Engineer: Which surface does this minibinder cover on its target, an acylphosphatase from Eubacteriales?

The target sequence is: MIRKHLYVMGRVQGVGFRFFAQRQAAAFHLSGYVQNLDNGMVELEIQGEPEDIEKFLLAVSRGTTWIQPERIWQEDMPVTPESGFYRKG

The starting binder is: MEKLLKQLREIVDKLEKILEKGEINEEDAKEFRKLYRRFAKVERKVKKKKGVTREERREFVYLMFMAQMISDKLIELAEEAGLLQ

Predicted structure:
Amino acid sequence: MIRKHLYVMGRVQGVGFRFFAQRQAAAFHLSGYVQNLDNGMVELEIQGEPEDIEKFLLAVSRGTTWIQPERIWQEDMPVTPESGFYRKG
Amino acid sequence: MEKLLKQLREIVDKLEKILEKGEINEEDAKEFRKLYRRFAKVERKVKKKKGVTREERREFVYLMFMAQMISDKLIELAEEAGLLQ
């Protein structure tokens, strides 16, 4: 069980990214959240098994026809008791 | 941390001004390389800081992304102008 803090920049706001992230988190059994920031980035925290987090990161990197991530920043952080994945703000 | 972020903002602003010209000459390429090196030095100092707030980290990452994107575009312009390093 690990937790990562992420920032994503690119064509990622107003294109269904938060919904996409929720579906991917559910598919890979991850908890955390996704949030649009005022500066155009999307912020996430994701928590789960390392292999599942890798699958999530690959899915986010690929995006969709409408979602085009260009830059992703990540950092490890302490795990917390949490069982769901939700949209903040 | 505020002083370091101010330095990064100033560097990104200068990089944007070079890019806004639309074309790049030899003096611009030299200035770009200087700004790129200076950004890297300040970035290393930021990465060593402890107790960085969430808002400070958000701005730092934003400035890193902006610098990377502008630099990629400036490199393309320099290549088109035959100003490869």

Analyst: It covers a face of beta strands and an adjoining loop, using its third helix. Binder Arg54, Arg57 and Arg58 meet the target's acidic Glu43, Glu45 and Glu75. Binder Val61, Tyr62 and Phe65 lie over a patch including target Tyr7, Met9, Met41 and Trp73, and binder Asp72 pairs with target Arg71. All structures and outcomes here are model predictions, so experiments might show something different.

Engineer: What do the binder edits Arg57Lys and Met69Ile do?

Analyst: The design ranks higher, and both edits carry forward. Lys57 keeps the salt bridge to target Glu75 and still rests against Tyr7 and Trp73. Branched Ile69 retains target Met9 and adds Arg71. Binder Met66 also reaches target Met9, while Arg54 loses its hydrogen bond to target His5. Better packing may explain the gain, but neither edit is isolated.

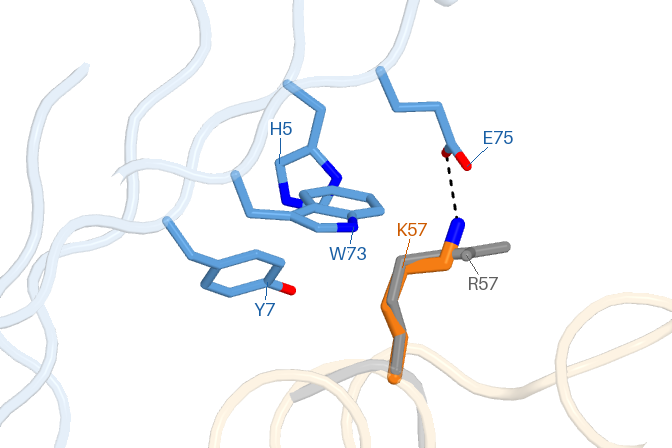
Arg57Lys is shown with the old side chain gray, the new one orange, and target residues including Tyr7, Trp73 and Glu75 blue. Here and below, any dashes link polar atoms that lie close in one sampled model; some don't hold up in repeat predictions, and the text doesn't count them.

Engineer: How about Val61Ala with Phe65Leu?

Analyst: That scores below the best design so far. Ala61 still touches target Tyr7 and Trp73, but Leu65 loses the ring's contacts with target Met41 and Ile72. Shrinking both central side chains probably leaves the hydrophobic patch less well filled.

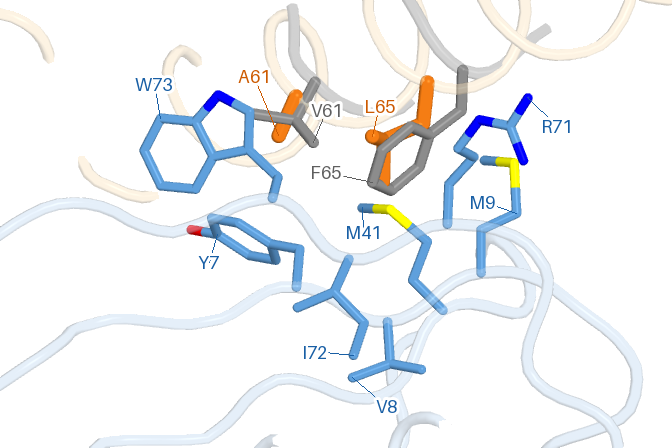
Phe65Leu and Val61Ala appear with target Tyr7, Met41 and Trp73.

Engineer: And the binder's Glu43Gln, Lys47Ile and Ile70Thr?

Analyst: The ranking is about the same, so they aren't kept. Positions 43 and 47 in the second helix and 70 in the third have no lasting target contact, before or after.

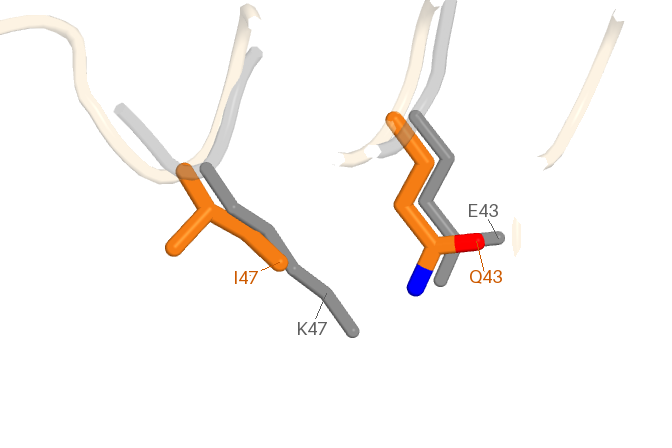
Glu43Gln and Lys47Ile are shown with no target residue nearby.

Engineer: What about Phe65Leu with Met66Gln?

Analyst: It scores roughly level and isn't adopted. Leu65 keeps target Met9, Arg71 and Trp73 but gives up Tyr7, Met41 and Ile72. Gln66 still touches target Met9, and binder Val61 picks up target Met41, perhaps compensating for the missing ring.

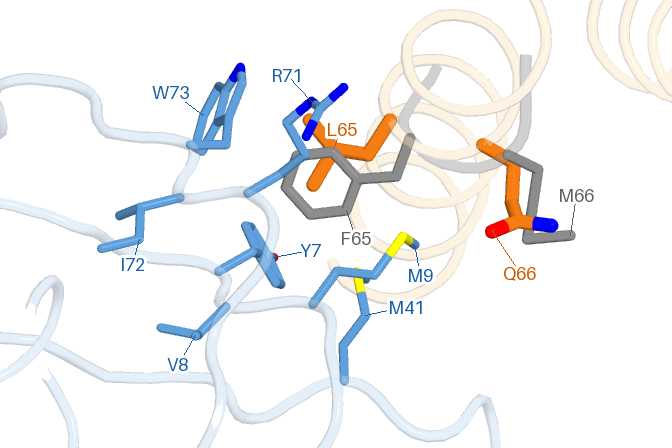
Phe65Leu and Met66Gln appear with target Met9, Arg71 and Trp73.

Engineer: How do Arg54Asn, Arg58His and Asp72Ser fare?

Analyst: The design is far less likely to bind, by the model. Asn54 loses the salt bridges to target Glu43 and Glu45 and the hydrogen bond to Tyr33. His58 stays against target Tyr7 and Leu37 without bridging to Glu43, and Ser72 only grazes target Arg71. Losing charge pairs at both ends of the interface is the likely cause.

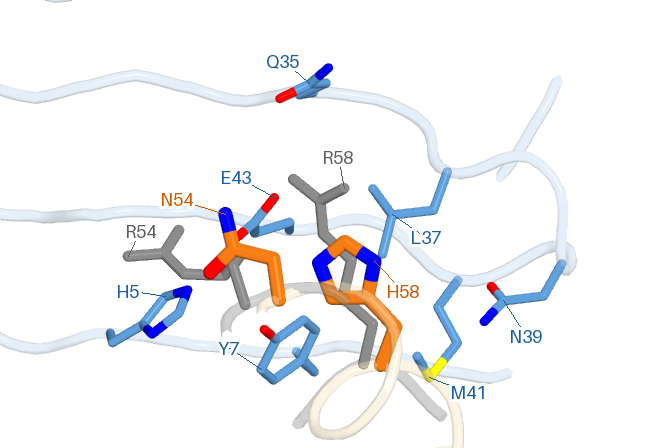
Arg58His and Arg54Asn are drawn with target Tyr7, Leu37 and Glu43.

Engineer: And Arg54Asn with Val61Ile and Phe65Arg?

Analyst: It ranks far lower. The model cannot place the binder reliably, so the new contacts are unknown. Plausibly, removing a charge from the acidic patch while putting one on the hydrophobic patch suits neither.

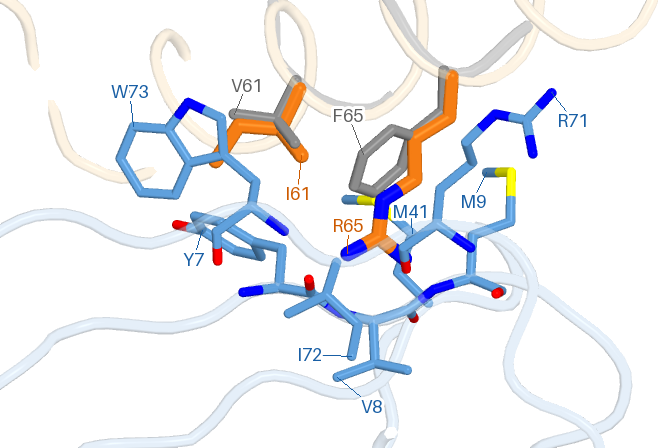
Phe65Arg and Val61Ile are overlaid on the earlier design's pose, beside target Tyr7, Arg71 and Trp73.

Engineer: What happens with Arg58Tyr and Met64Tyr?

Analyst: They score far below the best design so far. Tyr58 touches target Tyr7, Leu37 and Asn39 but cannot replace the salt bridge to Glu43. Tyr64 meets target Trp73, as methionine did. Packing elsewhere is both gained and lost, so the missing charge is my main suspect.

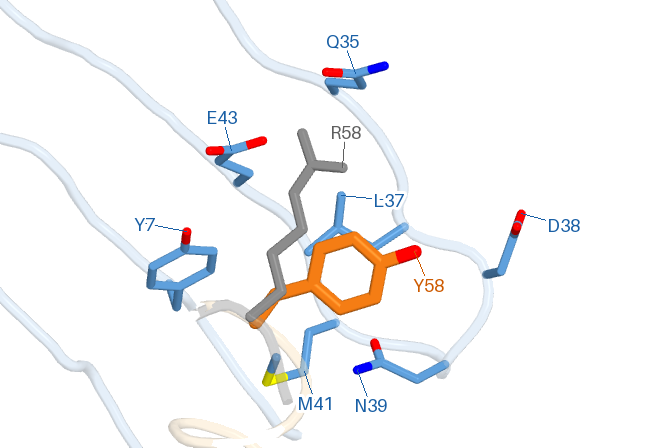
Arg58Tyr appears with target Tyr7, Leu37, Asn39 and Glu43.

Engineer: What of Arg54Leu, Tyr62Glu and Asp72Glu?

Analyst: This trial ranks far lower. Leu54 merely brushes the target, without arginine's polar bonds. Glu62 gains a hydrogen bond to target Asn39 but loses Met9, while Glu72 preserves the bridge to target Arg71. A more negative helix probably suits this acidic surface poorly.

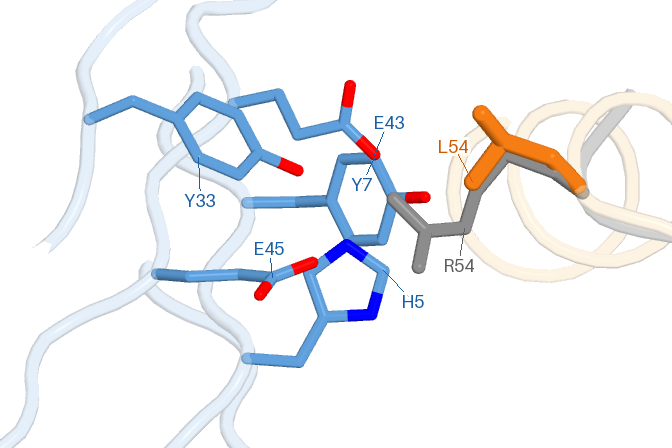
Arg54Leu is shown with target His5, Glu43 and Glu45.

Engineer: And Arg54Met with Val61Ile?

Analyst: By the model, binding is much less likely. Met54 keeps only target His5. Ile61 adds target Met41, though binder Lys57 slips off target Tyr7. Methionine is long and flexible like arginine, suggesting that reach without charge is insufficient.

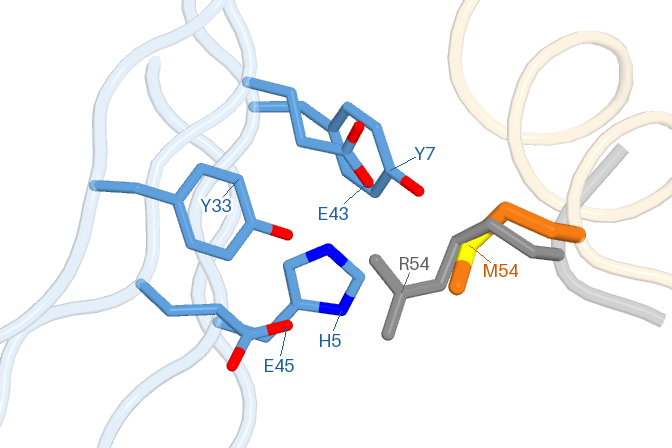
Arg54Met appears with target His5, Tyr33, Glu43 and Glu45.

Engineer: How about Glu23Thr and Lys47Ile?

Analyst: The design ranks about the same, and neither is kept. These loop and second-helix positions make no steady contact with the target in either form.

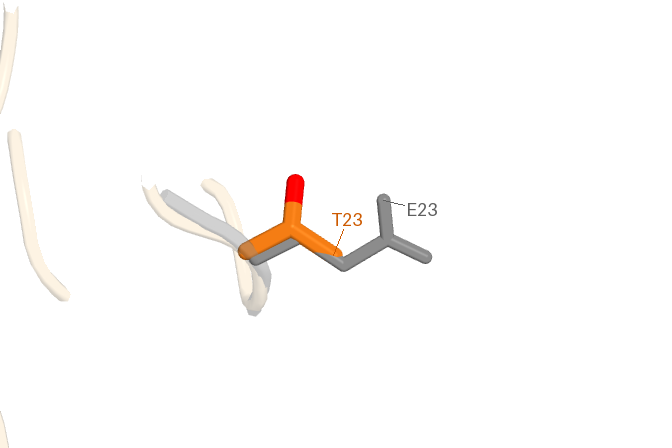
Glu23Thr is shown with no target residue close by.

Engineer: And Arg33Lys with Ala40Glu?

Analyst: They score about even with the best design so far, which stays. Both sit in the second helix, and neither old nor new side chains engage the target.

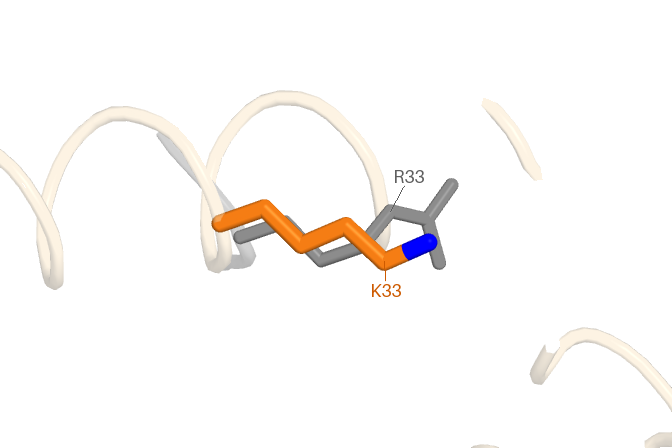
Arg33Lys appears with no target residue in range.

Engineer: What do Arg58Asp and Val61Ala do?

Analyst: The variant ranks far lower, with no dependable binding position. Aspartate would put a negative charge where arginine paired with target Glu43, and alanine offers target Tyr7 and Trp73 less surface, though both explanations are inferences.

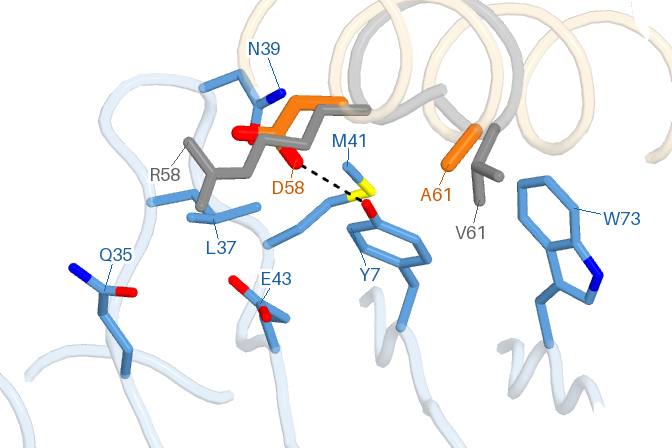
Arg58Asp and Val61Ala are drawn with target Tyr7, Glu43 and Trp73.

Engineer: What about Arg54Ile, Gln68Lys and Ile69Gln?

Analyst: That scores far below the best design so far. Ile54 only skims the target and forms no salt bridges. Lys68 settles closer against target Arg71, but Gln69 leaves target Met9 and hardly reaches Arg71. Lost charge pairing and lost packing may both contribute.

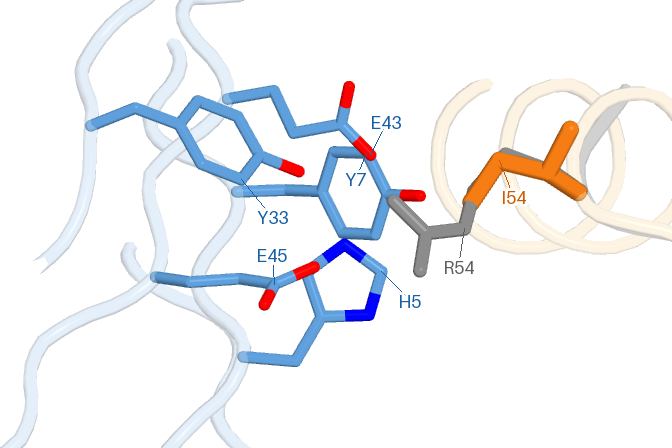
Arg54Ile appears with target His5, Tyr7, Glu43 and Glu45.

Engineer: And Arg58Val, Tyr62Trp and Phe65Tyr?

Analyst: The model finds this far less likely to bind and gives no trustworthy arrangement. Valine cannot pair with target Glu43, and the larger rings might crowd the area around target Met9 and Met41, but no contacts confirm that.

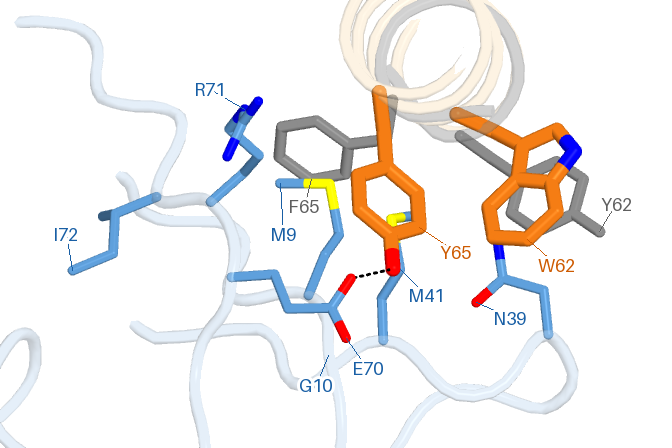
Phe65Tyr and Tyr62Trp are shown with target Met9, Asn39 and Met41.

Engineer: How do the binder's Glu43Gln, Met64Leu and Phe65Leu fare?

Analyst: They rank higher, and all three carry forward. Gln43 stays off the interface, and Leu64 has less contact with target Trp73 than methionine had. Leu65 keeps target Met9, Arg71 and Trp73, while binder Val61 gains target Met41 and binder Ile69 gains target Glu70. The helix may sit more comfortably, but the contacts don't clearly explain the gain, and Phe65Leu brought none in its earlier combinations.

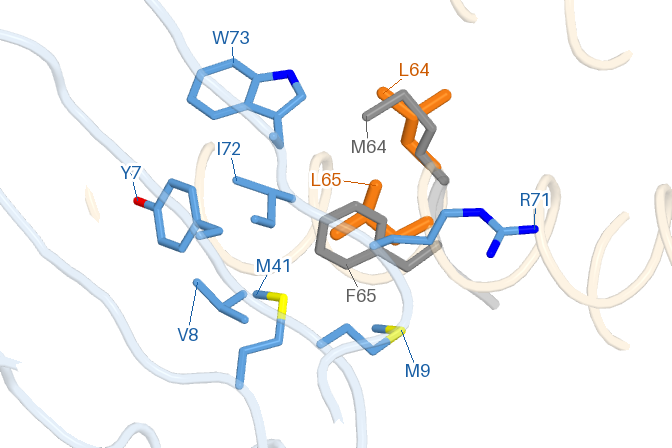
Phe65Leu and Met64Leu appear with target Met9, Arg71 and Trp73.

Engineer: What happens with Arg54Asn and Ile69Lys?

Analyst: The pair scores far below the best design so far. Lys69 trades its packing for a salt bridge with target Glu70, while Asn54 loses hold of the target. The new bridge apparently cannot offset those losses.

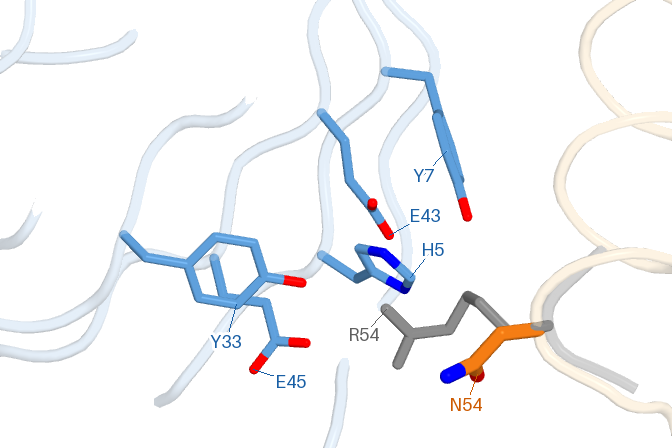
Arg54Asn is drawn with target Tyr33, Glu43 and Glu45.

Engineer: And Leu8Val with Tyr62Ala?

Analyst: It ranks lower. Position 8, in the first helix, is off the interface. Ala62 keeps target Met41 but loses Met9 and Asn39, so the missing ring probably matters, although an effect of Val8 on the binder's fold remains possible.

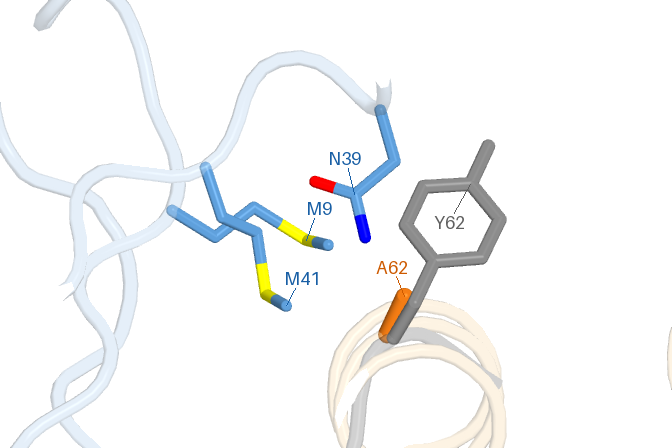
Tyr62Ala appears with target Met9, Asn39 and Met41.

Engineer: What about Arg58His, Val61Leu and Tyr62Trp?

Analyst: Binding is far less likely, by the model. His58 gains a hydrogen bond to target Tyr7 but loses the Glu43 bridge. Leu61 drops target Met41, while Trp62 keeps tyrosine's partners. The unedited binder Arg54 also loses target His5, Tyr33 and Glu45, suggesting that the disturbance spreads along the helix.

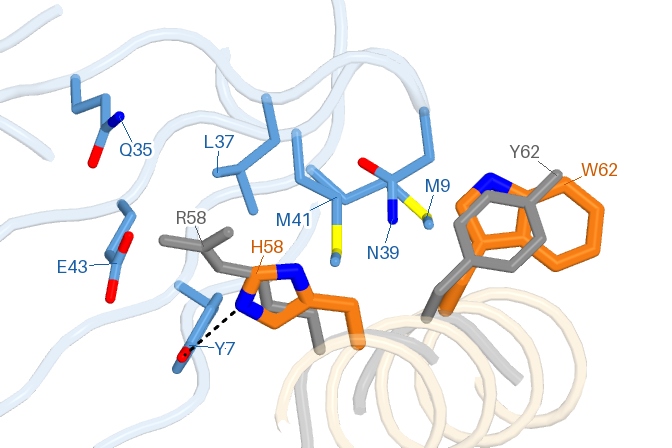
Arg58His and Tyr62Trp are shown with target Tyr7, Met41 and Glu43.

Engineer: Which design is best overall?

Analyst: The one carrying Glu43Gln, Arg57Lys, Met64Leu, Phe65Leu and Met69Ile. It ranks higher than the start, and its interface is predicted with confidence.

Its sequence is: MEKLLKQLREIVDKLEKILEKGEINEEDAKEFRKLYRRFAKVQRKVKKKKGVTREEKREFVYLLLMAQIISDKLIELAEEAGLLQ

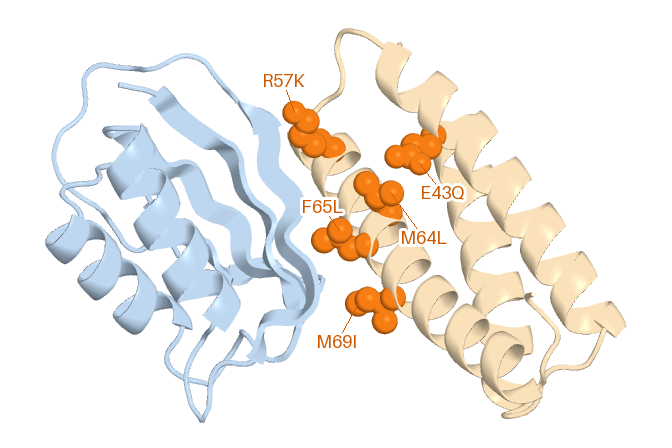
The final complex shows the target in pale blue and the binder in pale orange, with side chains that differ from the start as orange spheres.

Engineer: So what does this target want from a binder?

Analyst: The predictions favor a helix with a hydrophobic middle and charged ends. Above all, they favor arginine at binder position 54, reaching target Glu43, Glu45 and Tyr33, and at 58, reaching target Glu43. Every trial replacing either ranks far lower, though always with other edits present. Lysine or arginine at 57 pairs with target Glu75, and an acidic residue at 72 pairs with target Arg71.

In between, they favor binder Val61, Leu65 and Ile69, moderately sized nonpolar side chains that together cover target Tyr7, Met9, Met41, Arg71 and Trp73, with binder Tyr62 extending to the target's Asn39 loop. They argue against neutral or acidic replacements for the two arginines and, more tentatively, against alanine at 61 or 62 and polar side chains at 69. Edits confined to positions off the interface make little predicted difference.